User: The target is an EthD family reductase: MVKIGSFYPNGEGATFDMKYYCEVYVPLLREWFGEALKKVVVDQGIYGGEPDAPPFFRAMGQFYFDTEEEGVSAYFSNLSKMAVERPNFTNITPIIQISQVIVEE

The starting design is an 84-residue minibinder: MTKRELLDRLIAAGKRYVGEGFFSDATDEERAEIAEAMTLNELKAQARYDIWILRKRGDEHSRRGIPVLEELIRAIEALERALQ

Where does it sit?

Expert: On a mostly helical stretch of the target, from Glu69 to Arg86, which it meets with its second and third helices and nearby loops. Every structure and binding outcome here is computed, not measured. Each round mutates the template, meaning the best binder design so far.

User: Round 1 combines p.Ile34Glu and p.Thr39Pro. Ile34, in helix 2, rests on target Ser80, while loop residue Thr39 grazes target Arg86 and Thr93. What happens?

Expert: Predicted binding is much weaker. Glu34 hydrogen-bonds to target Ser80 and touches Val84, but Pro39 has no stable contact. The binder shifts, gaining a salt bridge to target Glu68 and losing Tyr49's hydrogen bond to target Ser77. Either a partly buried charge or a stiffened loop could be responsible.

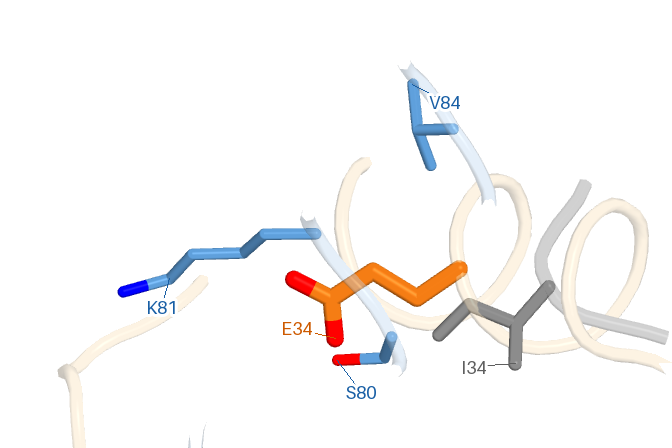
The p.Ile34Glu site, with the old side chain gray, the new one orange, and target Ser80, Lys81 and Val84 blue. Each close-up shows one of several predicted models, with close polar atoms joined by dashes; only those that persist from model to model count as bonds in the text.

User: In round 2, what does p.Met38His do to the loop residue lying against target Leu79 and Ser80?

Expert: It is strongly disfavored by the calculation, which finds no reliable placement for the binder. A rigid, polar ring probably cannot fit where flexible, nonpolar methionine does.

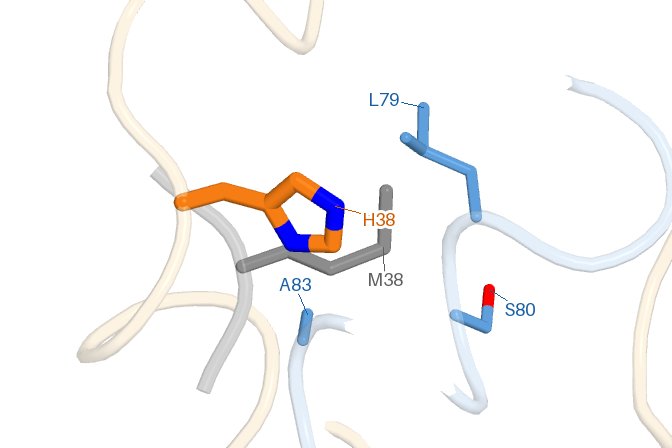
Binder p.Met38His beside target Leu79, Ser80 and Ala83.

User: Round 3 pairs p.Glu33Asp in helix 2 with p.Ala45Phe in helix 3. The old residues touch target Val84 and Phe76, respectively.

Expert: The pair underperforms badly in silico. The shorter Asp33 hardly reaches target Val84. Phe45 still meets target Phe76, but Tyr49 loses target Ser73 and Ser77, so the added bulk may displace helix 3. Neither mutation is isolated.

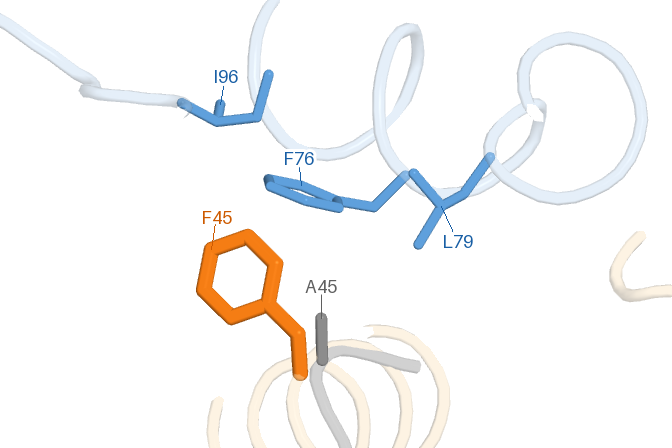
Binder p.Ala45Phe with target Phe76, Leu79 and Ile96.

User: Round 4 is p.Glu42Ala, at the helix 3 residue that forms a salt bridge with target Arg86.

Expert: This is expected to be a much weaker binder. No dependable complex emerges, suggesting that the charge pair, which alanine cannot make, anchors the interface.

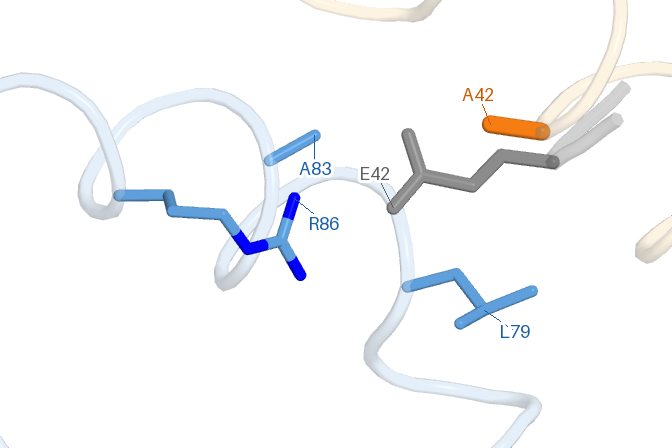
Binder p.Glu42Ala near target Leu79, Ala83 and Arg86.

User: And p.Glu42Gln, at the same salt bridge, in round 5?

Expert: It is predicted to diminish binding sharply. Gln42 only brushes target Leu79, Ala83 and Arg86. Glutamine is about the size of glutamate but neutral, so the charge appears to be what matters.

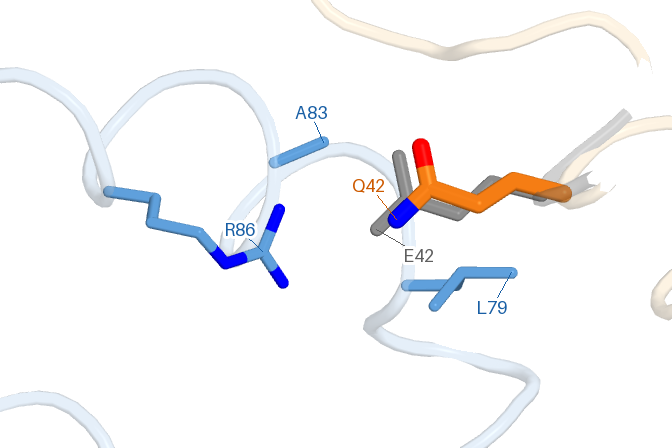
Binder p.Glu42Gln near target Leu79, Ala83 and Arg86.

User: Round 6 brings p.Ala37Phe and p.Tyr49Asn. Ala37, in helix 2, nestles against target Ala83 and Val84. Tyr49, in helix 3, covers target Val72, Ser73 and Phe76 and hydrogen-bonds to Ser77.

Expert: Predicted binding is far weaker, and the binder's position becomes uncertain. Phenylalanine may crowd a tight spot, asparagine may leave a broad patch uncovered, or both.

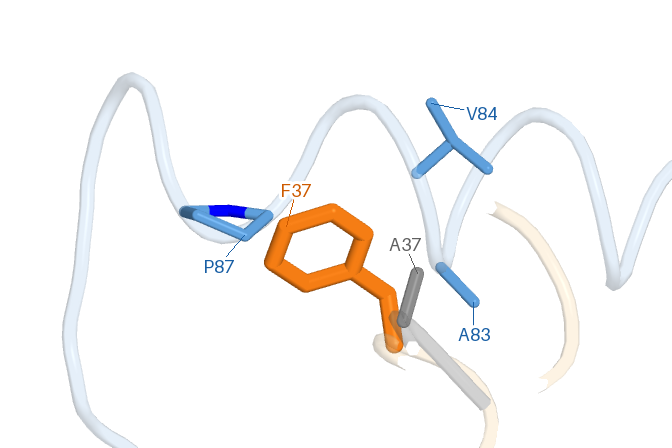
Binder p.Ala37Phe with target Ala83, Val84 and Pro87.

User: Round 7 tries p.Ile34Leu and p.Lys56Pro. Ile34 contacts target Ser80, and Lys56, in helix 3, just reaches target Glu69.

Expert: Predicted binding is about the same, so the template stays. Leu34 keeps the contact with target Ser80, plausibly because it is similarly sized and nonpolar. Pro56 has no lasting partner, and a few contacts lapse elsewhere, including Tyr49's hydrogen bond, at no evident net cost.

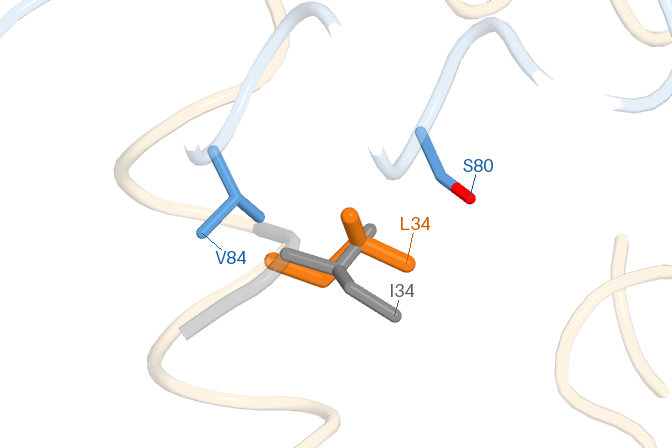
Binder p.Ile34Leu beside target Ser80 and Val84.

User: Round 8 changes those same neighbors of target Ser80 and Glu69, with p.Ile34His and p.Lys56Gln.

Expert: The calculation strongly disfavors this pair. His34 hydrogen-bonds to target Ser80 and touches Val84, while Gln56 makes no consistent contact. The contacts do not explain the drop, though burying a polar group at position 34 may cost more than its hydrogen bond returns.

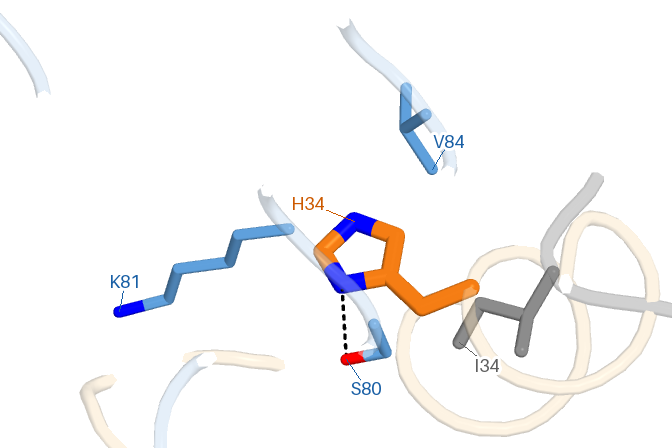
Binder p.Ile34His beside target Ser80, Lys81 and Val84.

User: Round 9 joins p.Phe22Leu with p.Glu42Asn. Loop residue Phe22 leans on target Ser77, and Glu42 pairs with target Arg86.

Expert: The design greatly underperforms in silico. Both new residues make only glancing contact. Losing the salt bridge could suffice, judging from the single mutations at position 42, but Leu22 may contribute.

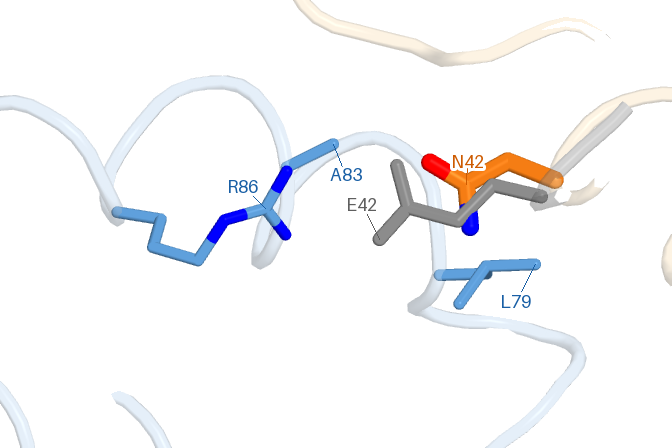
Binder p.Glu42Asn near target Leu79, Ala83 and Arg86.

User: Round 10 is p.Lys15Glu, in helix 1, where the lysine has no persistent contact with the target.

Expert: It is predicted to boost binding, and the template now carries it. Glu15 does not engage the target either, and Tyr49 trades its hydrogen bond to target Ser77 for packing. That leaves the gain unexplained; reversing the charge might help through the binder's own fold or longer-range electrostatics.

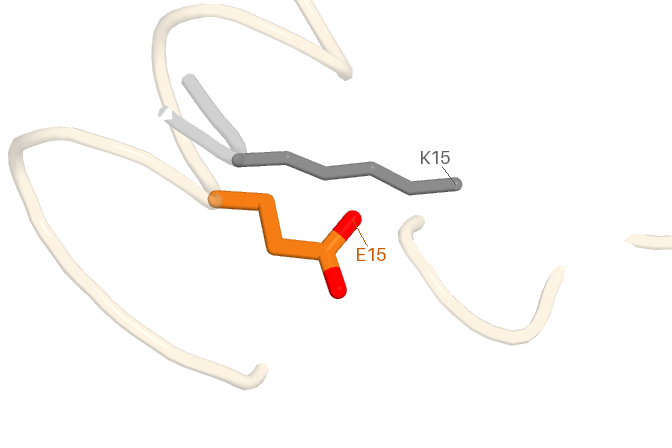
Binder p.Lys15Glu, with no target residue close enough to draw.

User: Round 11 makes p.Glu33Arg and p.Glu42Phe, replacing the glutamates that meet target Val84 and Arg86.

Expert: This is expected to be a far weaker binder, and it cannot be placed with confidence. Phenylalanine cannot form the salt bridge, a likely cause, although the effect of Arg33 is not separable.

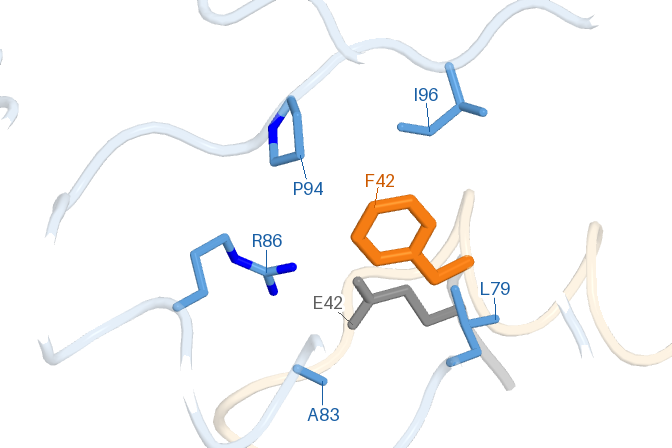
Binder p.Glu42Phe with target Leu79, Ala83, Arg86, Pro94 and Ile96.

User: What about p.Trp52Phe and p.Leu83Glu in round 12? Trp52, in helix 3, lies on target Glu69 and Val72; binder Leu83, in helix 4, has no regular target contact.

Expert: Predicted binding is essentially unchanged, and neither mutation is kept. Neither new residue holds onto the target, and Tyr49 loses some packing. New contacts from Glu42 to target Leu79 and Gln46 to target Phe76 may compensate.

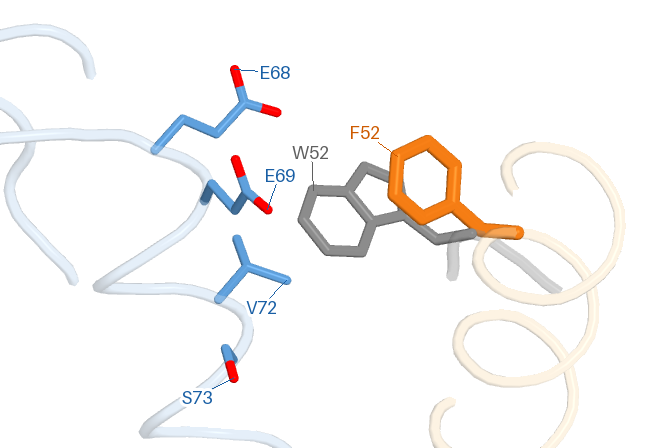
Binder p.Trp52Phe with target Glu68, Glu69, Val72 and Ser73.

User: Round 13 combines p.Phe22Gln with p.Ala75Glu in helix 4. In the current template, neither old residue touches the target steadily.

Expert: Predicted binding is stronger, and both mutations enter the template. Gln22 hydrogen-bonds to the backbone of target Phe76, Leu79 and Ser80, bonds to Ser80 itself, and rests against Ser77. Its amide, both donor and acceptor, seems well suited here. Glu75 stays out of contact, but this round cannot divide the credit.

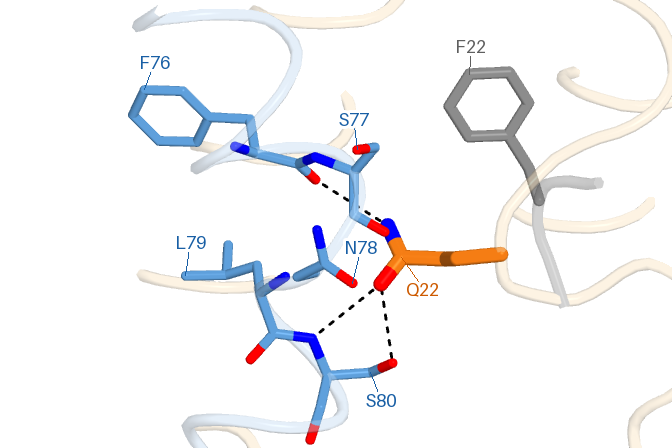
Binder p.Phe22Gln beside target Phe76 through Ser80.

User: Round 14 is p.Gln46Phe. This helix 3 glutamine now hydrogen-bonds to the backbone of target Phe76.

Expert: The mutation is disfavored by the calculation. Phe46 merely skims target Leu79, and although Ala45 gains contact with target Phe76, that apparently does not replace the hydrogen bond.

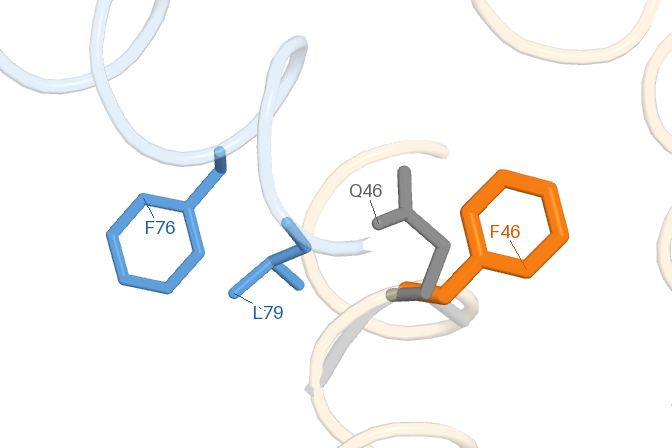
Binder p.Gln46Phe near target Phe76 and Leu79.

User: Round 15 has p.Met38His and p.Trp52Ile. Met38 sits against target Leu79 and Ser80, and Trp52 against target Glu69 and Val72.

Expert: Together they are predicted to diminish binding greatly, with no trustworthy arrangement of the complex. His38 alone does the same in round 2, so this says little about Ile52.

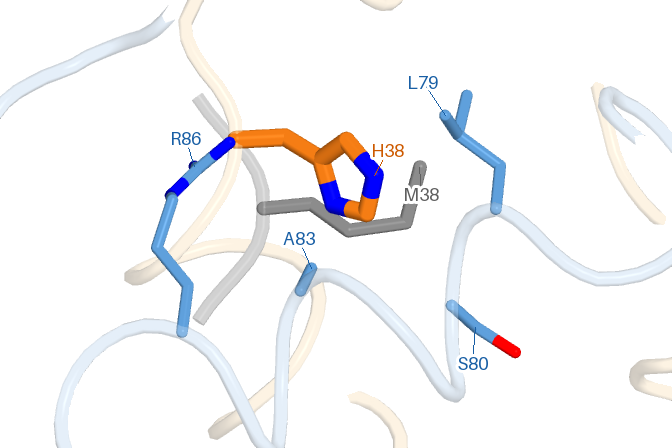
Binder p.Met38His with target Leu79, Ser80, Ala83 and Arg86.

User: In round 16, p.Gln22Asn alters the residue bonded to the backbone of target Phe76, Leu79 and Ser80. How does it fare?

Expert: It underperforms in silico. Asn22 touches target Ser77 and bonds to that residue's backbone instead. Being one carbon shorter, it probably cannot bring its amide to the same partners.

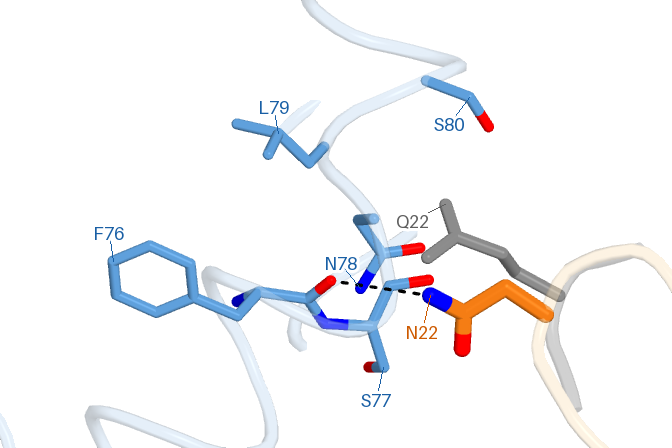
Binder p.Gln22Asn beside target Phe76 through Ser80.

User: And p.Gln22Val, in that same hydrogen-bond network, for round 17?

Expert: This is expected to be a weaker binder. Val22 scarcely meets target Ser77 and Ser80. Its side chain cannot hydrogen-bond, and since Glu75 is still present, the result supports a contribution from Gln22 itself.

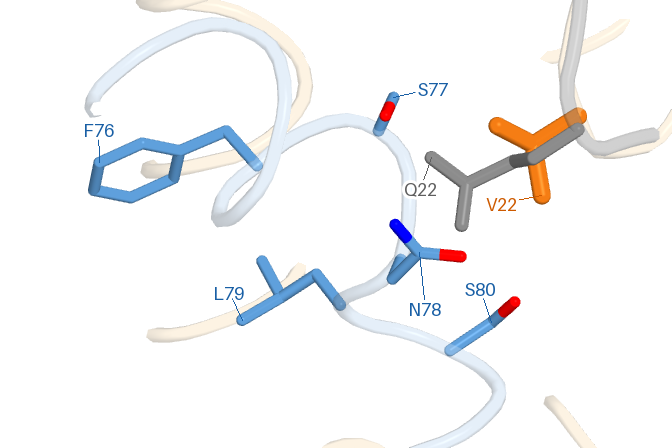
Binder p.Gln22Val beside target Phe76 through Ser80.

User: Round 18 is p.Thr39Ala, at the loop residue in light contact with target Arg86 and Thr93.

Expert: Predicted binding is much weaker. Ala39 keeps the same faint contacts, so they offer no explanation. Threonine's hydroxyl may cap the start of helix 3 or brace the loop, which neither alanine nor the earlier proline could do in the same way.

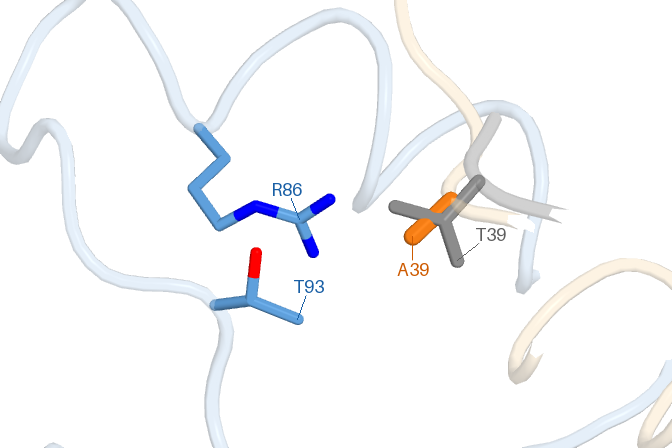
Binder p.Thr39Ala near target Arg86 and Thr93.

User: Round 19 couples p.Gln22Leu with p.Tyr49Ile. Gln22 bonds to target Phe76, Leu79 and Ser80, while Tyr49 spans target Val72, Ser73 and Phe76.

Expert: The pair is heavily disfavored by the calculation. Leu22 retains only packing against target Ser77, and Ile49 only against target Phe76. Lost hydrogen bonds and reduced coverage probably both count.

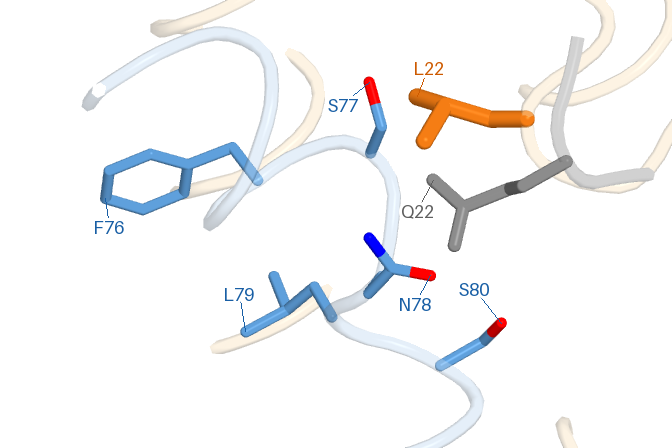
Binder p.Gln22Leu beside target Phe76 through Ser80.

User: Which design comes out best overall?

Expert: The template from round 13, carrying p.Lys15Glu, p.Phe22Gln and p.Ala75Glu. It is expected to be a much stronger binder than the starting design, and its interface is modelled with confidence.

Its sequence is: MTKRELLDRLIAAGERYVGEGQFSDATDEERAEIAEAMTLNELKAQARYDIWILRKRGDEHSRRGIPVLEELIREIEALERALQ

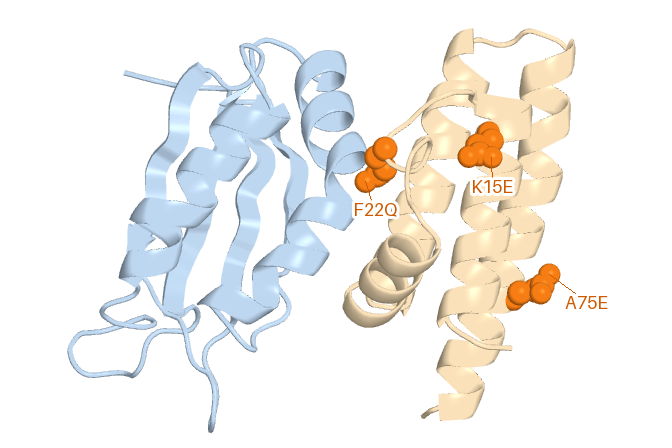
The whole final complex, with the target pale blue, the binder pale orange, and side chains that differ from the start as orange spheres.

User: So what does this target want from a binder?

Expert: The predictions favor a negatively charged glutamate at binder position 42 to pair with target Arg86, and glutamines at 22 and 46 to hydrogen-bond to the target backbone around Phe76. They also favor flexible, nonpolar Met38 against target Leu79 and Ser80. Thr39 and Glu15 are preferred despite little or no direct contact.

Evidence from paired mutations is less certain, but it points to an aliphatic residue at 34, small residues at 37 and 45, and a broad aromatic such as tyrosine at 49 over target Val72, Ser73 and Phe76. Position 52 appears to accept a smaller aromatic.

The predictions argue against neutralizing position 42, putting histidine at 38, removing the hydroxyl at 39, shortening Gln22, or making either glutamine hydrophobic. Polar residues at 34 also look risky, even when they gain a hydrogen bond.